The target is a DUF2442 domain-containing protein from Phycisphaerae, possibly just one domain of it.

Target sequence: MKSSKRGQNTSDLEVTNISQHGFWLWLNGTEYFLPFARFPWFKDATIAEITDVELLHGHHLHWPRLDVDLSAEMLQDPTKYPLVSK

Starting nanobody, numbered sequentially along the chain: QVQLQESGGGLVQAGGSLRLSCAASGITISKYIAAWYRQTPGKQRERIAIIYKTGRTVYVDSVKGRFTISRDDAKNTMYLQMNSLIPEDTAVYYCNLMSPSPDDPLGFWGRGTQVTVSS

The two are predicted to dock like this:
């Protein structure tokens, strides 16, 4: 059942593109790229797992099927999470 | 505090089998997305198998059908059953628990165990 209406959610959150290298996340007017090399639990996750994301308290991203939590502030500087740290 | 200890590596002839174990202390394996990686000299570590909290598993093509990742929550231990081994499987194998923490998403690693497959 479900009339899906654009913009009815209180947050503007959507996974917009998934590639072999990572995925794009639209969050409140900004698009972020999450490379699998820096967020390894998303690599090999299903489309259902990656796209099932919610925004809590306006700044906390939660993927319930993966039990992964990220903040929007972390997405602003993905270089803080380097590939496989030495 | 947190320690992951791999065991079960060694020398095996091509076509043979090995079972790797990763025993955890100070951490509960079932609370994490877990994986096995391997590394050959001069190359980056490669994730070869992953097990999600739901129990769903995924493998890279080069090991699919030959390797099986599993865990025993009662023993707090993760396993990699490796069958039909070929010389290209020669590597150091690492167990990994992926942290959901944004500060260290790759989380915890074992020290590695060598697997050598002779022809």
């Amino acid at each position: 059942m479900k009339s899906s209406k654009r913009g009815q959610n209180t947050s503007d959150l959507e996974v917009t593109n998934i590639s072999q290298h990572g995925f794009w996340l639209w969050l409140n007017g900004t698009e972020y790229f999450l490379p699998f090399a820096r967020f390894p639990w998303f690599k090999d996750a299903t489309i259902a797992e990656i796209t099932d994301v919610e925004l809590l308290h306006g700044h906390h991203l939660h993927w319930p099927r993966l039990d992964v939590d990220l903040s929007a502030e972390m997405l602003q500087d993905p270089t803080k999470y380097p590939l496989v740290s030495k | 505090q947190v320690q992951l200890q791999e065991s079960g590596g060694g020398l095996v002839q091509a076509g043979g089998s090995l079972r790797l174990s990763c025993a955890a202390s100070g951490i509960t394996i079932s609370k994490y997305i877990a994986a096995w990686y391997r590394q050959t000299p001069g190359k980056q570590r490669e994730r070869i198998a992953i097990i999600y909290k739901t129990g769903r598993t995924v493998y890279v093509d080069s090991v699919k059908g030959r390797f099986t990742i599993s865990r025993d929550d009662a023993k707090n231990t993760m396993y990699l059953q490796m069958n039909s081994l070929i010389p290209e499987d020669t590597a150091v194998y690492y167990c990994n628990l992926m942290s959901p923490s944004p500060d260290d998403p790759l989380g915890f690693w074992g020290r590695g165990t060598q697997v050598t497959v002779s022809s």

All structures and binding effects described here are computed, not measured.

Does R to F at position 56 improve binding to the target? This CDR2 residue has no known partner, since the starting binder cannot be placed reliably.

Prediction: No, it makes binding worse. Exchanging a positive charge for an aromatic ring leaves the placement uncertain, so contacts cannot explain the decline.

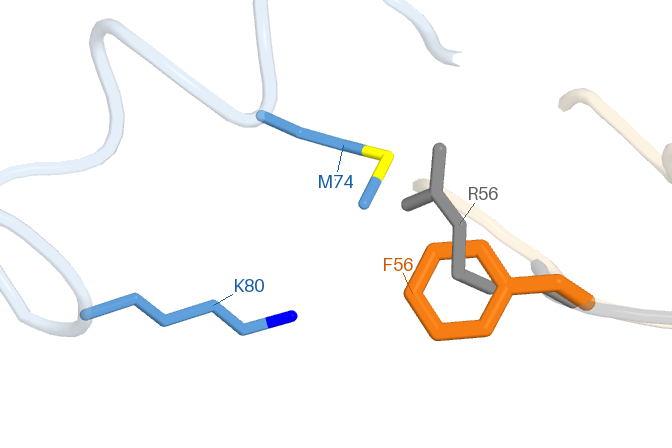
R to F at position 56 near target M74 and K80, with the old side chain gray, the new one orange and target residues blue. Here and below, any dashes link polar atoms that lie close in one sampled model; the discussion ignores those that don't recur across predictions.

What's the verdict on Y to K at position 52 and K to F at position 53, in CDR2, with S to L at position 101, in CDR3? None has established contacts.

Prediction: Unfavourable, with weaker binding. The mutant finds no dependable position, and the three effects cannot be separated.

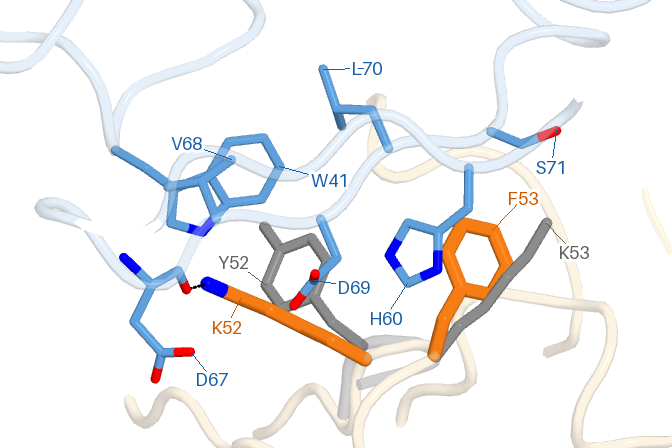
The substitutions at positions 52 and 53, with target W41, H60 and D67 through S71.

Does P to L at position 105 make the binder bind better? This CDR3 proline has no identifiable partner.

Prediction: No, it binds worse. Leucine allows a freer backbone, but no convincing complex emerges to explain the result.

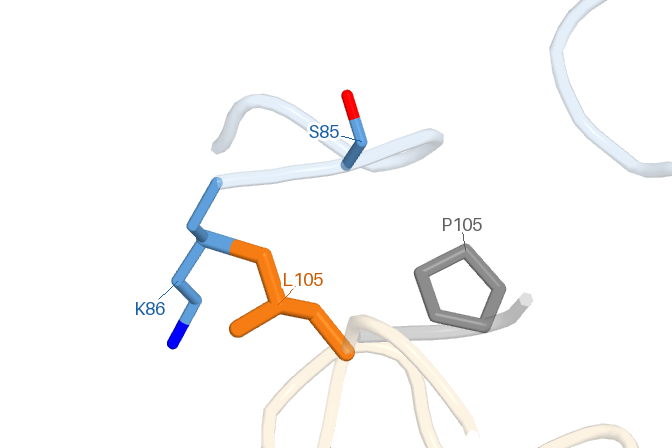
P to L at position 105, with target S85 and K86.

Does Y to L at position 52 improve binding? This CDR2 tyrosine's contacts are still unknown.

Prediction: No, binding weakens. The placement remains unresolved, though the loss suggests that the ring or its hydroxyl is useful.

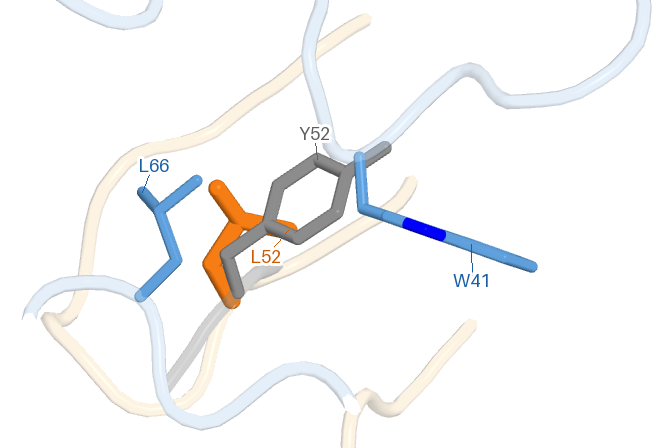
Y to L at position 52, with target W41 and L66.

What's the verdict on I to Y at position 50, Y to D at position 52 and V to L at position 58? All lie in CDR2, without known partners.

Prediction: Unfavourable, with weaker binding. Again no trustworthy arrangement appears, and no single substitution can be blamed.

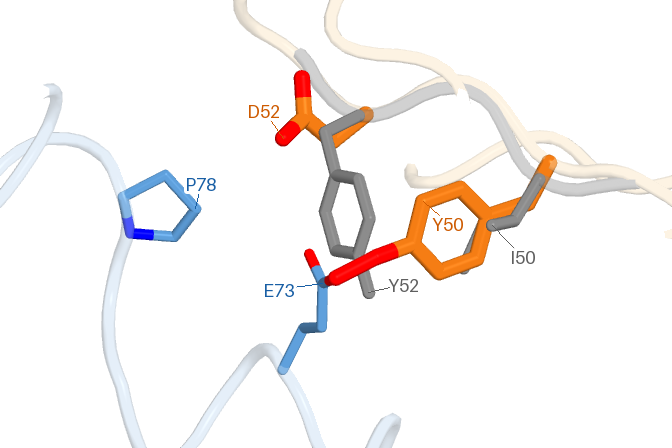
The substitutions at positions 50 and 52, with target E73 and P78.

Does P to I at position 102 make the binder bind better? This CDR3 proline has no established contacts.

Prediction: Yes, binding goes up greatly, making this the best design so far. The binder now has a defined position, with I102 against target M74 and Y81. A branched hydrophobic side chain suits those neighbours and may help this version of the loop settle.

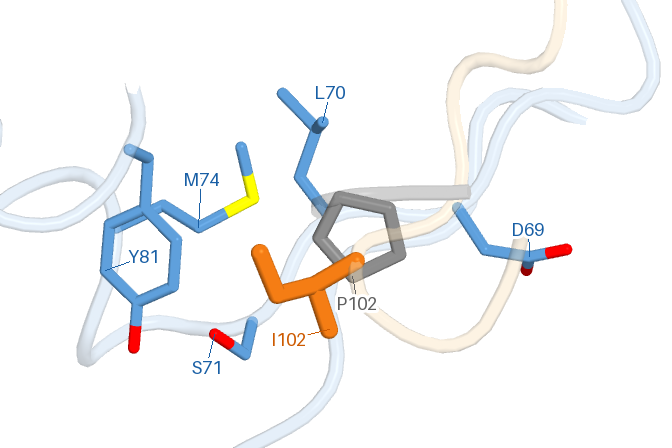
P to I at position 102, with target D69, L70, S71, M74 and Y81.

Does I to R at position 33 improve binding? This CDR1 isoleucine rests against target W41.

Prediction: No, it makes binding much worse, and the binder loses its defined position. A long, charged side chain probably cannot replace the compact hydrophobic contact with the tryptophan.

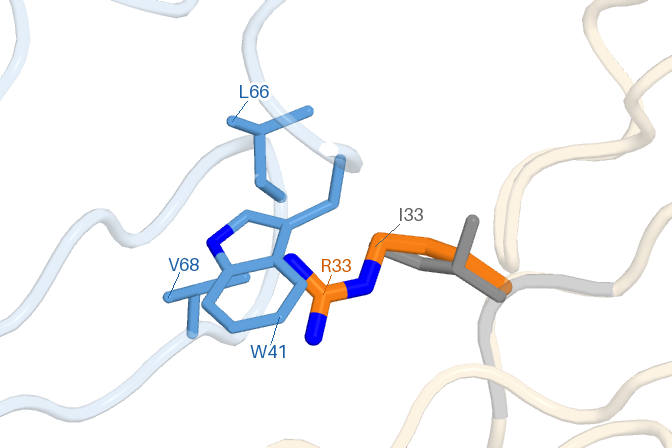
I to R at position 33, with target W41, L66 and V68.

What's the verdict on Y to V at position 52? The tyrosine now hydrogen-bonds to the backbone of target W41 and A45 and lies against target D44 and L66.

Prediction: Unfavourable, with far weaker binding and no reliable placement. Valine, like the earlier leucine, lacks the ring and hydroxyl, so it probably cannot bridge this target loop.

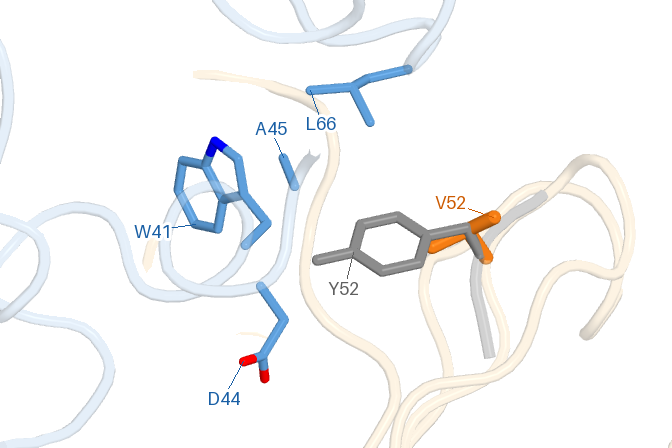
Y to V at position 52, with target W41, D44, A45 and L66.

Do D to R at position 103, P to I at position 105 and G to Q at position 107 make the binder bind better? None of these CDR3 residues touches the target consistently.

Prediction: Yes, binding rises greatly, and all three enter the best design so far. I105 nestles among target F39, W41, M74, Y81 and L83 and forms a backbone hydrogen bond with target V84. Q107 lies against target L83 and S85, hydrogen-bonds to S85, and pairs its backbone with target V84 and K86. R103 only grazes target M74 and Y81. Elsewhere, binder M98 gains target P40, and I102 gains target H60 and D69.

CDR3 appears to fill a hydrophobic pocket while pairing with a target strand. No substitution earns the credit alone, especially as leucine at 105 did not help the starting design.

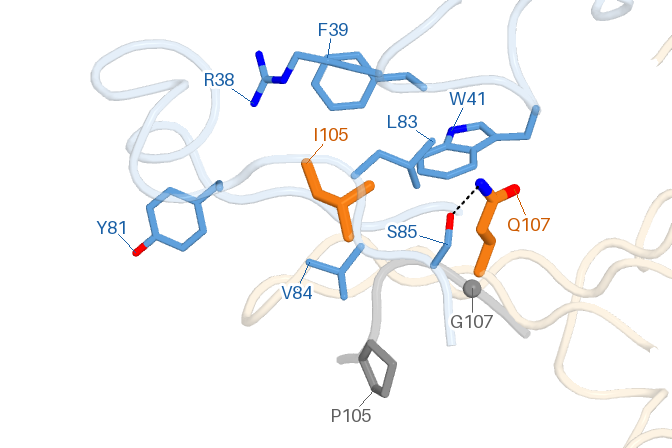
The substitutions at positions 105 and 107, with target R38, F39, W41, Y81 and L83 through S85.

Does I to V at position 102 improve binding? The isoleucine now contacts target H60, D69 and L70.

Prediction: No, it makes binding much worse, and the placement becomes uncertain. Valine is only one carbon smaller, and the contacts do not explain so large an effect.

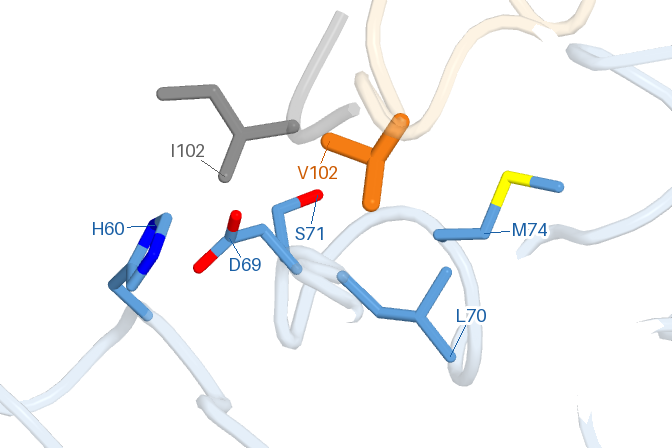
I to V at position 102, with target H60, D69, L70, S71 and M74.

What's the verdict on R to K at position 56, P to L at position 100 and I to D at position 105? Binder R56 forms a salt bridge with target E49, P100 touches target W41 and V68, and I105 occupies the hydrophobic pocket.

Prediction: Unfavourable, with far weaker binding and no settled complex. Burying aspartate's charge in the pocket is a plausible cause, but the shorter lysine or bulkier leucine could contribute.

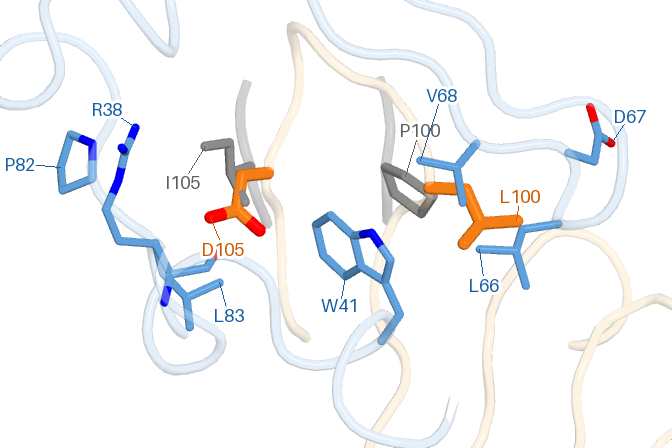
The substitutions at positions 100 and 105, with target R38, W41, L66 through V68, P82 and L83.

Does V to Y at position 58 make the binder bind better? This CDR2 valine sits against target D44.

Prediction: No, it binds much worse. Y58 still touches D44, and binder R47 and W109 gain hydrogen bonds to target K43 and S85, respectively. However, binder I50 loses target D44, Y52 loses its bond to target A45, and I105 loses target Y81. The large ring may push its neighbours out of place.

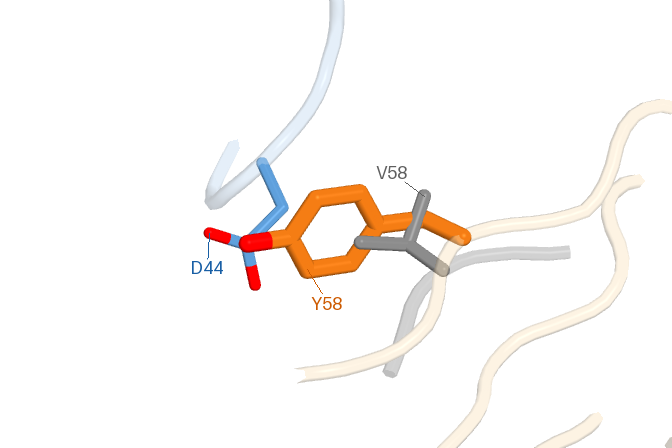
V to Y at position 58, with target D44.

Do I to Y at position 33, Y to D at position 52 and M to I at position 98 improve binding? Binder I33 touches target W41, M98 touches target P40 and W41, and Y52 bonds to the backbone of target W41 and A45 while contacting L66.

Prediction: No, they make binding much worse, leaving no reliable placement. All three alter the surroundings of target W41, which may tolerate little reshaping, but their separate effects are unknown.

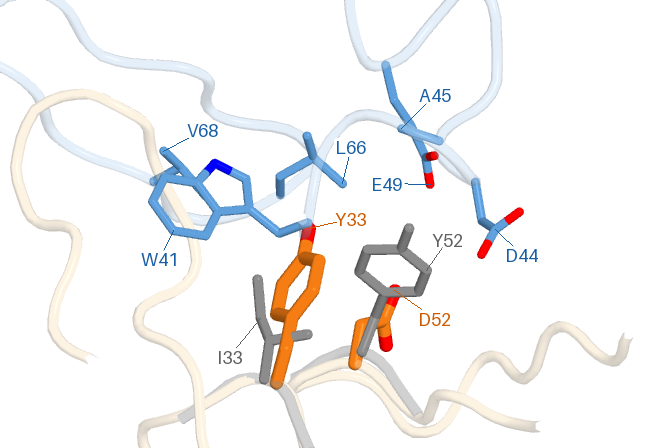
The substitutions at positions 33 and 52, with target W41, D44, A45, E49, L66 and V68.

What's the verdict on P to A at position 100? This CDR3 proline lies against target W41 and V68.

Prediction: Favourable, binding improves, and alanine joins the best design so far. A100 keeps W41 but gives up V68. Binder Y52 gains packing against target W41, while I102 trades target D69 for S71. A smaller, less constrained residue may let the surrounding loops fit better.

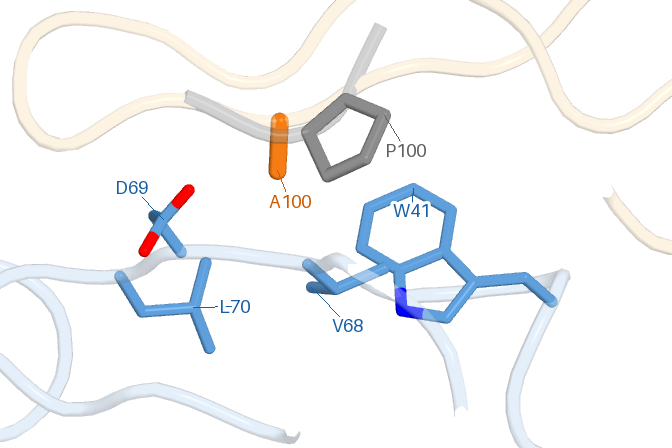
P to A at position 100, with target W41, V68, D69 and L70.

Does L to G at position 106 make the binder bind better? This CDR3 leucine rests on target V84.

Prediction: No, it binds much worse. Glycine hardly reaches V84, binder I105 loses target Y81 and L83, and Q107 also loses L83. Binder A100 gains target V68 and a backbone bond with target D69, evidently too little to compensate. Removing the side chain probably both sacrifices hydrophobic contact and loosens the loop.

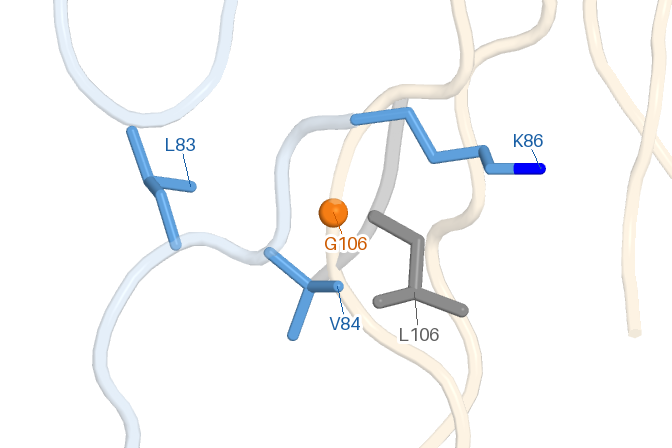
L to G at position 106, with target L83, V84 and K86.

Does Q to P at position 107 improve binding? The glutamine contacts target L83 and S85, hydrogen-bonds to S85, and pairs its backbone with target V84 and K86.

Prediction: No, it makes binding much worse. P107 only brushes V84 and S85. Binder I105 and S101 lose their backbone bonds to target V84 and D69, respectively, and Y52 loses its packing against target W41. Proline has no backbone NH to donate, so it probably breaks the strand pairing.

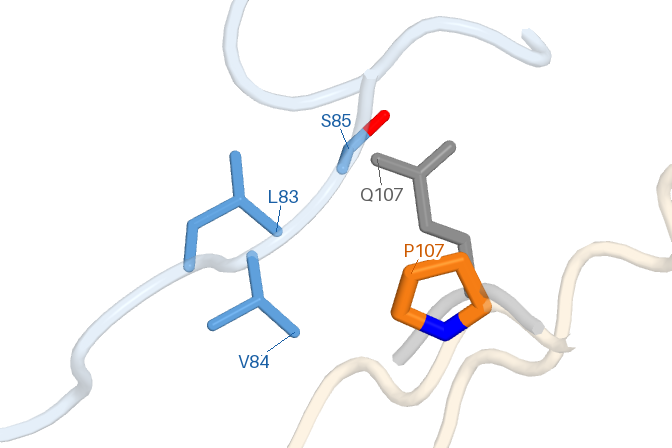
Q to P at position 107, with target L83, V84 and S85.

What's the verdict on I to P at position 102, restoring the original residue? The isoleucine now touches target H60 and S71.

Prediction: Neutral. Binding is about unchanged, and isoleucine stays. P102 lies against target D69, and its backbone hydrogen-bonds to target S71. Isoleucine's early advantage may have faded as the rest of CDR3 gained contacts. Since proline is tolerated here but valine was not earlier, size alone cannot explain this position.

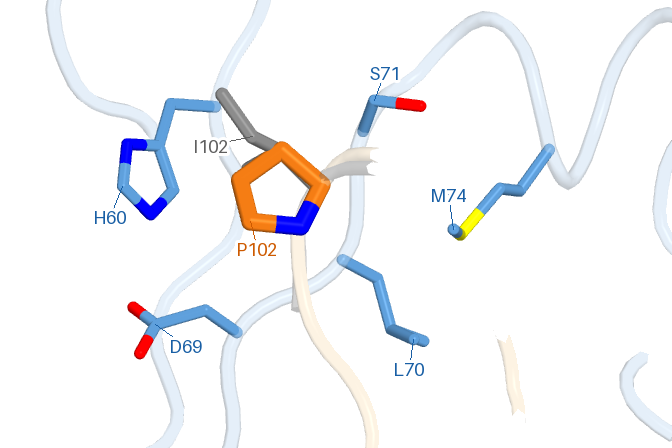
I to P at position 102, with target H60, D69, L70, S71 and M74.

Does V to T at position 58 make the binder bind better? The valine still sits against target D44.

Prediction: No, it binds worse. T58 keeps D44 and binder L106 gains target K86, but I50 loses target D44 and I105 loses target Y81, as with tyrosine here. Threonine resembles valine in shape, so the position seems to favour a side chain that is nonpolar as well as small.

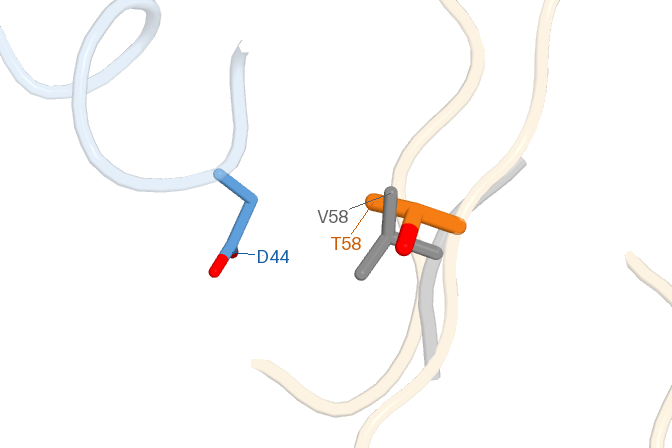
V to T at position 58, with target D44.

The best design overall carries P to A at position 100, P to I at positions 102 and 105, D to R at position 103 and G to Q at position 107. It has a confidently modelled interface and is predicted to bind far better than the start.

Final sequence: QVQLQESGGGLVQAGGSLRLSCAASGITISKYIAAWYRQTPGKQRERIAIIYKTGRTVYVDSVKGRFTISRDDAKNTMYLQMNSLIPEDTAVYYCNLMSASIRDILQFWGRGTQVTVSS

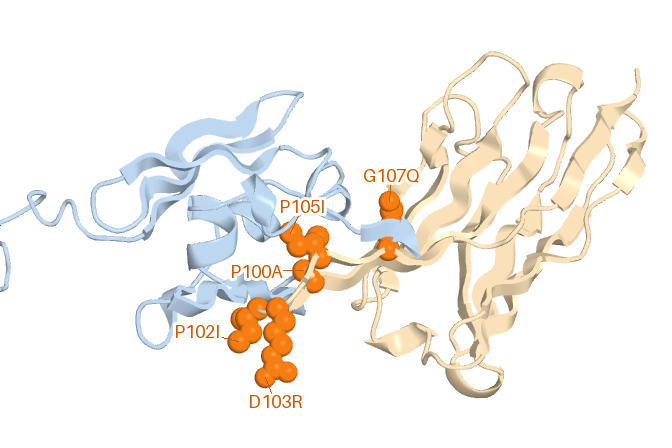
The final complex, with the target pale blue, the binder pale orange and side chains that differ from the start as orange spheres.

The predictions favour a binder that surrounds target W41 with hydrophobic side chains: I33, M98, a small A100, and I105, which also fills the pocket beside target M74, Y81 and L83. They favour pairing CDR3 with the target strand from V84 to K86, with a hydrophobic L106 and a hydrogen-bonding Q107. Position 102 is context-dependent, accepting isoleucine or proline in the final setting.

Along the neighbouring target loop, they favour binder Y52 for its ring and hydroxyl, and a small nonpolar V58. Binder R47, K53 and R56 form modelled salt bridges with target D44, D67 and E49, respectively, though only position 56 was varied alone. The predictions argue against charge at binder position 33 and probably 105, replacing Y52, bulk or polarity at 58, and glycine at 106 or proline at 107, where the backbones pair.